# Mutations in a minibinder against a phage tail terminator protein

The target was a phage tail terminator protein from Clostridium, or possibly one domain of it.

Target sequence: MSILALAELISDMVGHQVYALSFPEYSEDEAVKLEITSGVQEAGGVDDFNIQLIVRASHPARTEKICIDIIENLDKKTNRIFDSGKCQMILAKAEAPQPYYMGQAENGAFLMSVDFRLLTTTLT

Starting binder sequence: HITVLEFLESRKGITIDILNEIASLLAETLKSEGNMKLSKFVKERAKEMTELAKENPEEAIEAHIQFLIQIIKHNPTPEIMEKLNKLANELH

The predicted pose of the binder on its target:
Amino acid sequence: MSILALAELISDMVGHQVYALSFPEYSEDEAVKLEITSGVQEAGGVDDFNIQLIVRASHPARTEKICIDIIENLDKKTNRIFDSGKCQMILAKAEAPQPYYMGQAENGAFLMSVDFRLLTTTLT
Amino acid sequence: HITVLEFLESRKGITIDILNEIASLLAETLKSEGNMKLSKFVKERAKEMTELAKENPEEAIEAHIQFLIQIIKHNPTPEIMEKLNKLANELH
């Protein structure tokens, strides 16, 4: 499973640009970053792992709005094919109903996160 | 005559209780074959799908179906296939 392909899937689902692992230096004031926060564990062909989506924006209300959009469009969603038809997201489930405030970046931007547990598989 | 995979893919007449019967037999068979880790994983996911069904029954059924299909496809031991195909025919 490609983390870039997962970022593309989530970006399409939530309607915001999602970057894998880091914010690009050239990236917009508003951006979302995807990190895998637990080890990917294969159990009988189904991967079970946690992700964190970190939202950055210049205004805290906007940062929260993007987090809410992410939760509304990703929580409890099922059966999404990705990675050029090679992979399936079976279930995405939010770990908490509310975004978590992470503080401000060095440039003053506001950071919030939303955490999800994912079940994915490679299709055979 | 129908296989368990054909039954699950059909979605016909499939309820959360039917999926839990299939999951329970799968977990018991995995346990008897010494695969305790996968047996626990199947049981835990079935409980999670049951809880999800209280809020989103259609999505929970679909997720449970996809989960079982993938576990079975990746672990098609002769005993698993024999027992699950027999159960699917009884439920079909």

All structures and outcomes described here were predicted by computation, and none was measured.

1. The first mutant carried glutamine in place of Glu48, on binder helix 3, and tryptophan in place of Phe67, on helix 4. The glutamate had formed salt bridges with target Lys93 and Arg117, and the phenylalanine had rested on target Val46. The modelled interface deteriorated sharply, and the starting design remained the parent sequence. The mutant could not be placed reliably; lost charge, added bulk or both may have been responsible.

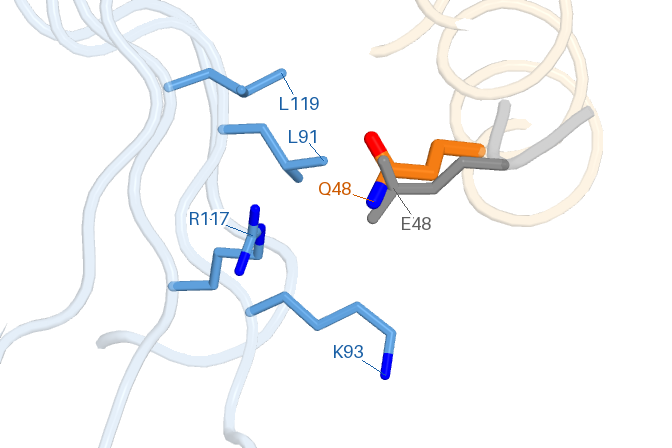
Glutamine in place of Glu48 near target Lys93 and Arg117, with the old side chain gray, the new one orange and target residues blue. Throughout, dashed lines are the polar contacts of just the one model drawn; the text counts only contacts that most of the models share.

2. Leucine was put in place of Phe41, whose ring on helix 3 had covered target Ala43, Val46 and Asp48. The modelled interface deteriorated. No dependable arrangement of the chains emerged, but leucine may be too small to span the strand surface that a flat ring covers.

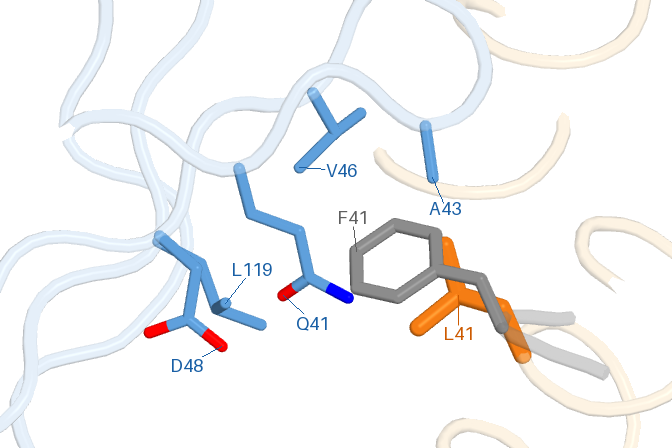
Leucine in place of Phe41, with target Ala43, Val46 and Asp48.

3. Helix 4 received lysine in place of Gln70, which had touched target Thr121, and alanine in place of His74, which had lain over target Gly44 and Gly45. Together they made the modelled interface deteriorate. Lysine still met Thr121, whereas alanine reached only Gly44. Either the added charge or the reduced cover of the glycine loop could have contributed.

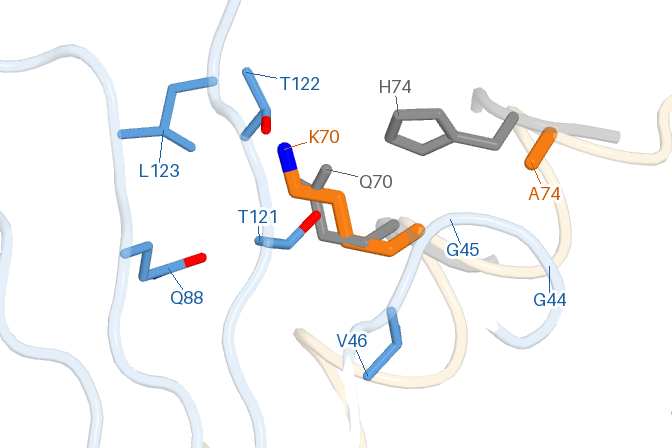
Lysine in place of Gln70 and alanine in place of His74, near target Gly44, Gly45 and Thr121.

4. Serine alone was tried in place of His74, the neighbour of target Gly44 and Gly45. The modelled interface was essentially unchanged, and the mutation was not kept. Serine stayed against Gly44 and hydrogen-bonded to its backbone, perhaps compensating for the missing ring.

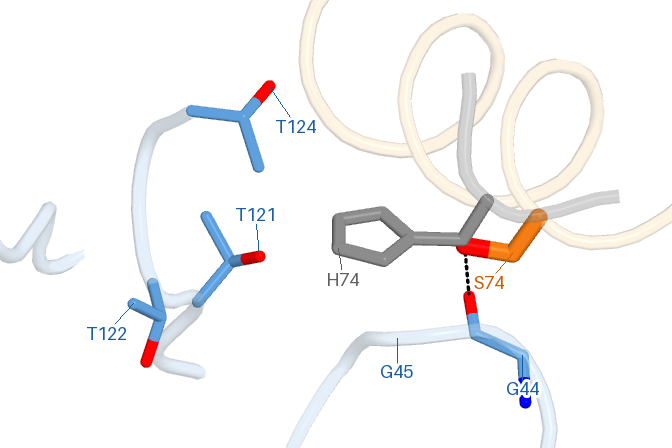
Serine in place of His74, beside target Gly44 and Gly45.

5. Serine in place of His74, at the target's glycine loop, was then combined with lysine in place of Phe41, which had contacted target Ala43, Val46 and Asp48. A large deterioration of the modelled interface followed, leaving the binder's position uncertain. Since serine alone had been tolerated, the likely cause was the flexible, charged lysine on a partly nonpolar patch.

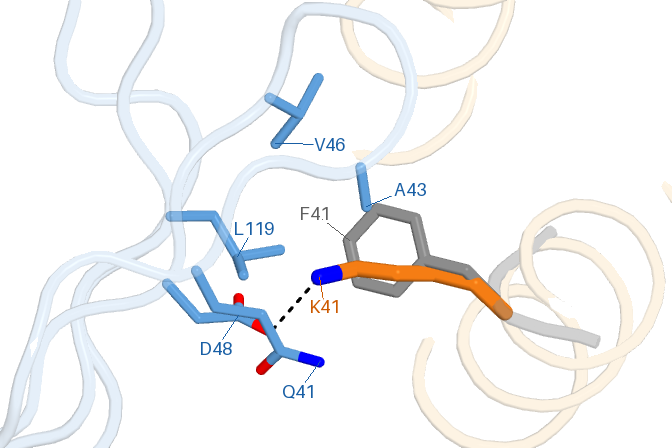
Lysine in place of Phe41, with target Ala43, Val46 and Asp48.

6. Phenylalanine was introduced in place of Leu52, a helix 3 residue that had leaned on target Lys76. The modelled interface improved greatly, and this mutant became the parent sequence. The ring reached target Leu91 as well as Lys76. Binder Asn56 also met Lys76, binder Ala63 met Leu91, and binder Glu62 hydrogen-bonded to target Asn79, although binder Glu55 lost its salt bridge to Lys76. The larger side chain probably filled space between Leu91 and the lysine's hydrocarbon stem.

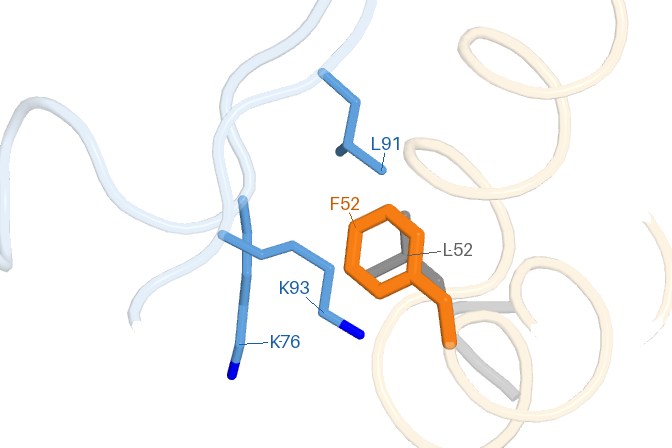
Phenylalanine in place of Leu52, among target Lys76, Leu91 and Lys93.

7. This mutant had leucine back in place of Phe52, which had spanned target Lys76 and Leu91, and arginine in place of Gln70, which had touched target Thr121. The modelled interface deteriorated severely. Arginine kept the Thr121 contact, but the contacts gained with phenylalanine disappeared. Losing the ring plausibly explained much of the decline, though arginine may have added to it.

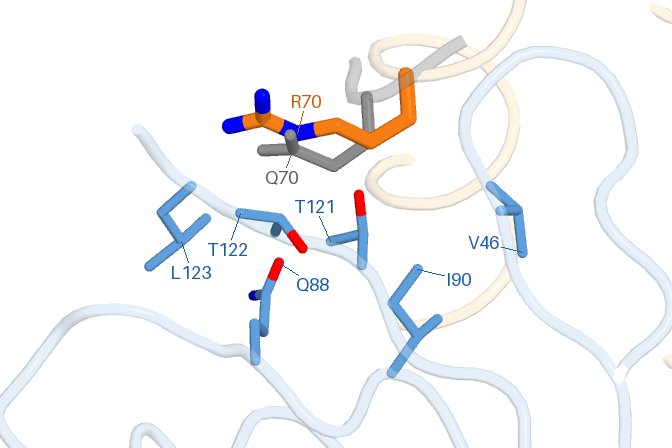
Arginine in place of Gln70, near target Val46 and Thr121.

8. Valine was placed on helix 4 in place of Glu59, which had only grazed target Lys76 and Thr78. The modelled interface improved, and valine joined the parent sequence. It settled against Lys76, which also gained a hydrogen bond from binder Asn56, while binder Phe52 reached target Lys93. Compact nonpolar packing on the lysine's stem seemingly outweighed contacts lost at target Thr78 and Asn79.

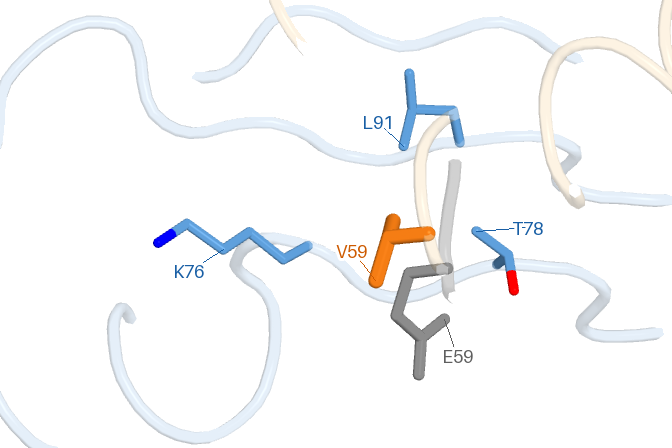
Valine in place of Glu59, beside target Lys76 and Thr78.

9. Arginine in place of Glu48 reversed the charge of a residue that had paired with target Arg117. The modelled interface deteriorated greatly. The binder adopted a different pose, with the new arginine forming a salt bridge to target Glu64. Repulsion from target Arg117 and Lys93 may have disfavored the original arrangement.

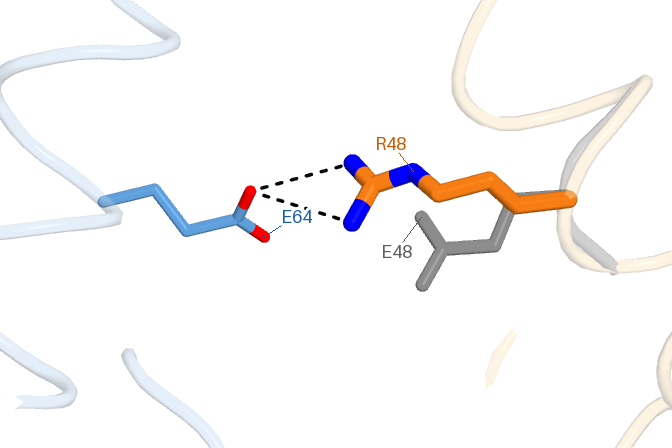
Arginine in place of Glu48, near target Glu64, with the parent superposed on the mutant's pose.

10. Phenylalanine in place of Arg45, on helix 3, was paired with alanine in place of Val59. The arginine had formed a salt bridge with target Asp48, touched target Leu119 and lain near the like charge of target Arg117; the valine had contacted target Lys76. The modelled interface held level, and the parent sequence was retained. Phenylalanine lay against target Leu91 and Leu119, while alanine scarcely reached Lys76. New nonpolar contact may have balanced the losses, but the two effects were not separated.

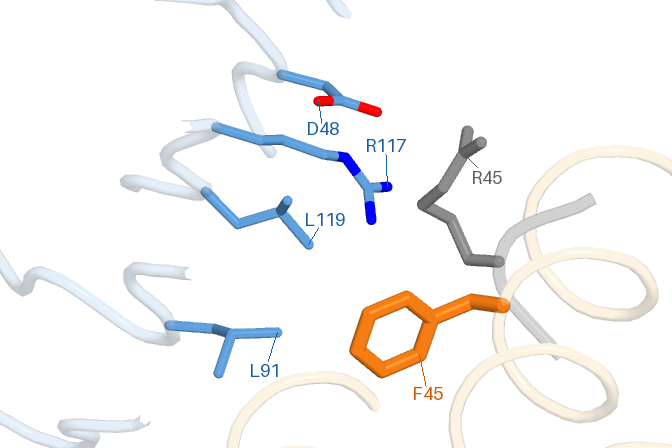
Phenylalanine in place of Arg45, among target Asp48, Leu91, Arg117 and Leu119.

11. Phenylalanine was next tried in place of Glu48, the salt-bridge partner of target Arg117. The result was a steep deterioration of the modelled interface. The binder sat differently, and the ring found no consistent partner. With both aromatic and basic replacements faring badly, the negative charge appeared to help hold the pose.

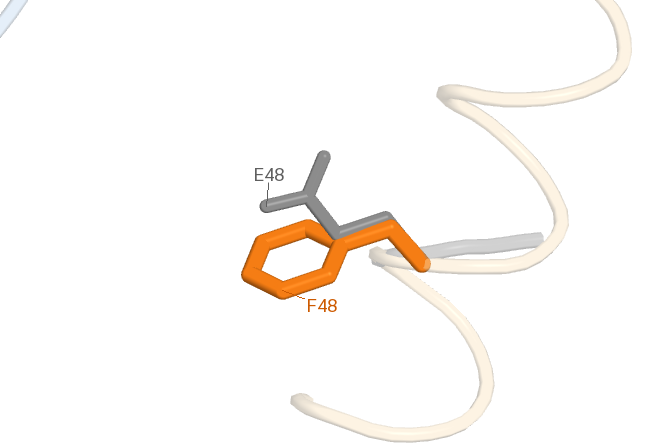
Phenylalanine in place of Glu48, with the parent superposed on the mutant's pose and no target residue near enough to draw.

12. Arginine was put in place of Phe67, which had rested on target Val46. The modelled interface deteriorated sharply. Arginine merely brushed target Val46, Ile90 and Leu119; binder Phe41 lost contact with target Val46 and Asp48, and binder Met49 with target Leu91. A charge facing these nonpolar residues probably loosened the surrounding packing.

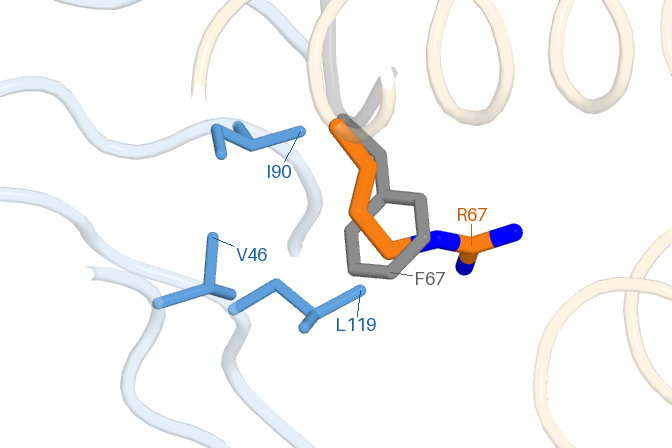
Arginine in place of Phe67, facing target Val46, Ile90 and Leu119.

13. Another mutant carried lysine in place of Phe67, the ring over target Val46. Here too the modelled interface deteriorated greatly. No trustworthy pose was obtained, but the result was consistent with the cost of burying a charge against a hydrophobic surface.

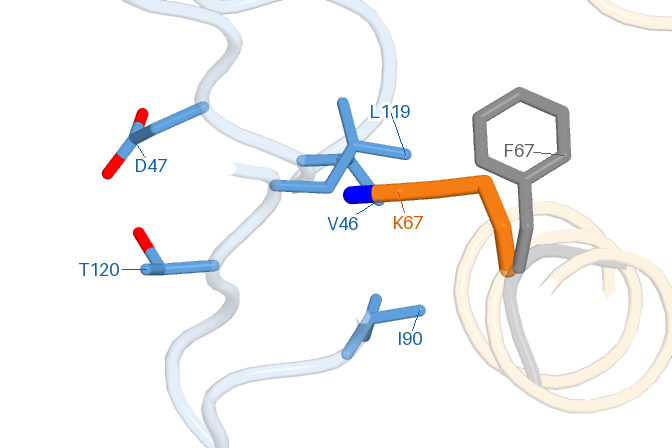
Lysine in place of Phe67, superposed on the parent's pose near target Val46, Ile90 and Leu119.

14. Asparagine in place of Lys37, on helix 3, accompanied glutamine in place of Lys73, on helix 4. The lysines had made only glancing contact with target Glu42 and Thr124, respectively. The modelled interface stayed much the same, and neither mutation was carried forward. Asparagine had no regular partner and glutamine still skimmed Thr124, suggesting that these peripheral side chains mattered little.

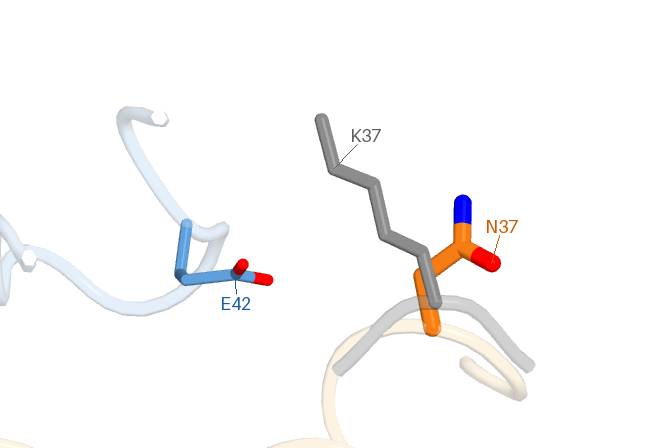
Asparagine in place of Lys37, near target Glu42.

15. Glycine in place of Arg11, a loop residue without lasting target contact, came with leucine in place of Gln66, which on helix 4 had hydrogen-bonded to target Gln88 and touched target Ile90. The modelled interface improved, and both mutations entered the parent sequence. Leucine nestled against target Asn79 and Ile90, and binder Glu62 gained a hydrogen bond to target Thr78. As glycine did not engage the target, leucine's packing was the likelier cause, although neither mutation was tested alone.

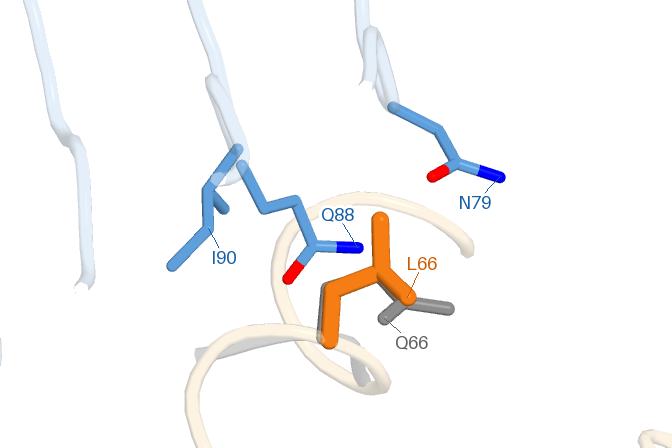
Leucine in place of Gln66, among target Asn79, Gln88 and Ile90.

16. Aspartate was tried in place of Glu62, a helix 4 residue that had lain against target Thr78 and hydrogen-bonded to it. There was no appreciable change in the modelled interface, and glutamate was kept. The shorter acid hardly reached Thr78, so that hydrogen bond probably contributed little.

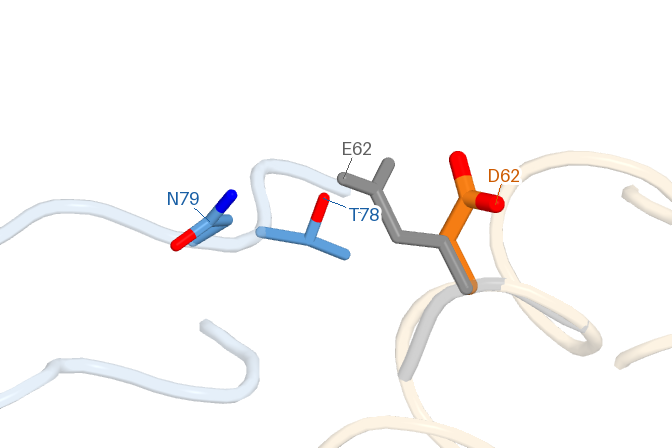
Aspartate in place of Glu62, beside target Thr78 and Asn79.

17. Lysine in place of Gln70, the neighbour of target Thr121, was now examined alone. The modelled interface deteriorated severely. Yet lysine touched target Gly45, Val46 and Thr121 and hydrogen-bonded to the backbone of target Thr122. Meanwhile binder Ile71 lost Val46, and binder His74 and Lys37 lost their hydrogen bonds to the backbones of target Thr122 and Glu42. Lysine may have displaced its neighbours, though the contacts did not fully explain so large an effect.

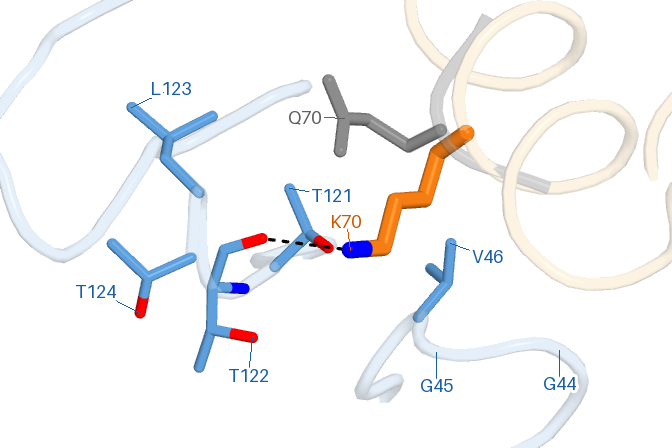
Lysine in place of Gln70, near target Gly45, Val46, Thr121 and Thr122.

18. Leucine was put in place of Arg45, which had paired with target Asp48 while lying close to target Arg117. The modelled interface remained about level, and the parent sequence stood. Leucine made only marginal contact with target Arg117 and Leu119. Removing an attraction and a repulsion together may have left little net effect.

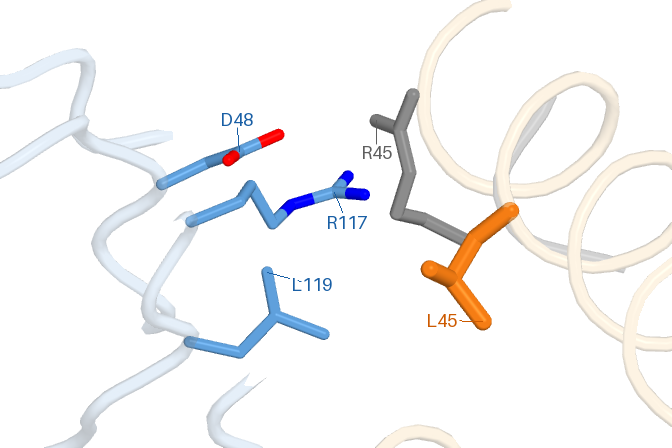
Leucine in place of Arg45, with target Asp48, Arg117 and Leu119.

The best design was mutant 15, whose modelled interface was confidently predicted and greatly improved over the start. It carried glycine in place of Arg11, phenylalanine in place of Leu52, valine in place of Glu59 and leucine in place of Gln66.

Final binder sequence: HITVLEFLESGKGITIDILNEIASLLAETLKSEGNMKLSKFVKERAKEMTEFAKENPEVAIEAHILFLIQIIKHNPTPEIMEKLNKLANELH

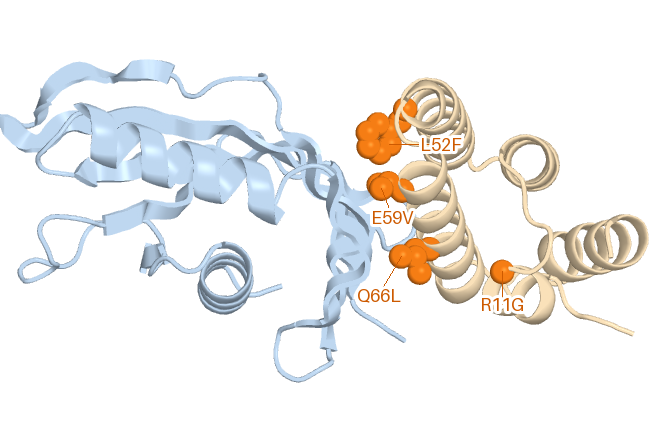
The final complex, with the target pale blue, the binder pale orange and side chains that differ from the start as orange spheres.

Overall, the predictions favored a largely nonpolar face on binder helices 3 and 4, with one well-placed acid, Glu48, opposite target Arg117. They favored aromatic rings at binder position 41, over target Ala43 and Val46, at position 67, on Val46, and at position 52, between target Lys76, Leu91 and Lys93. Aliphatic side chains were preferred at binder position 59, against target Lys76, and probably at position 66, against target Ile90. Binder positions 37, 45, 62 and 73 tolerated the replacements tried, and position 74 accepted serine. The predictions disfavored smaller aliphatic residues at binder positions 41 and 52, loss of the acid at 48, and positive charge at 41, 67 or 70, where neutral glutamine was preferred even though lysine could reach more of the target.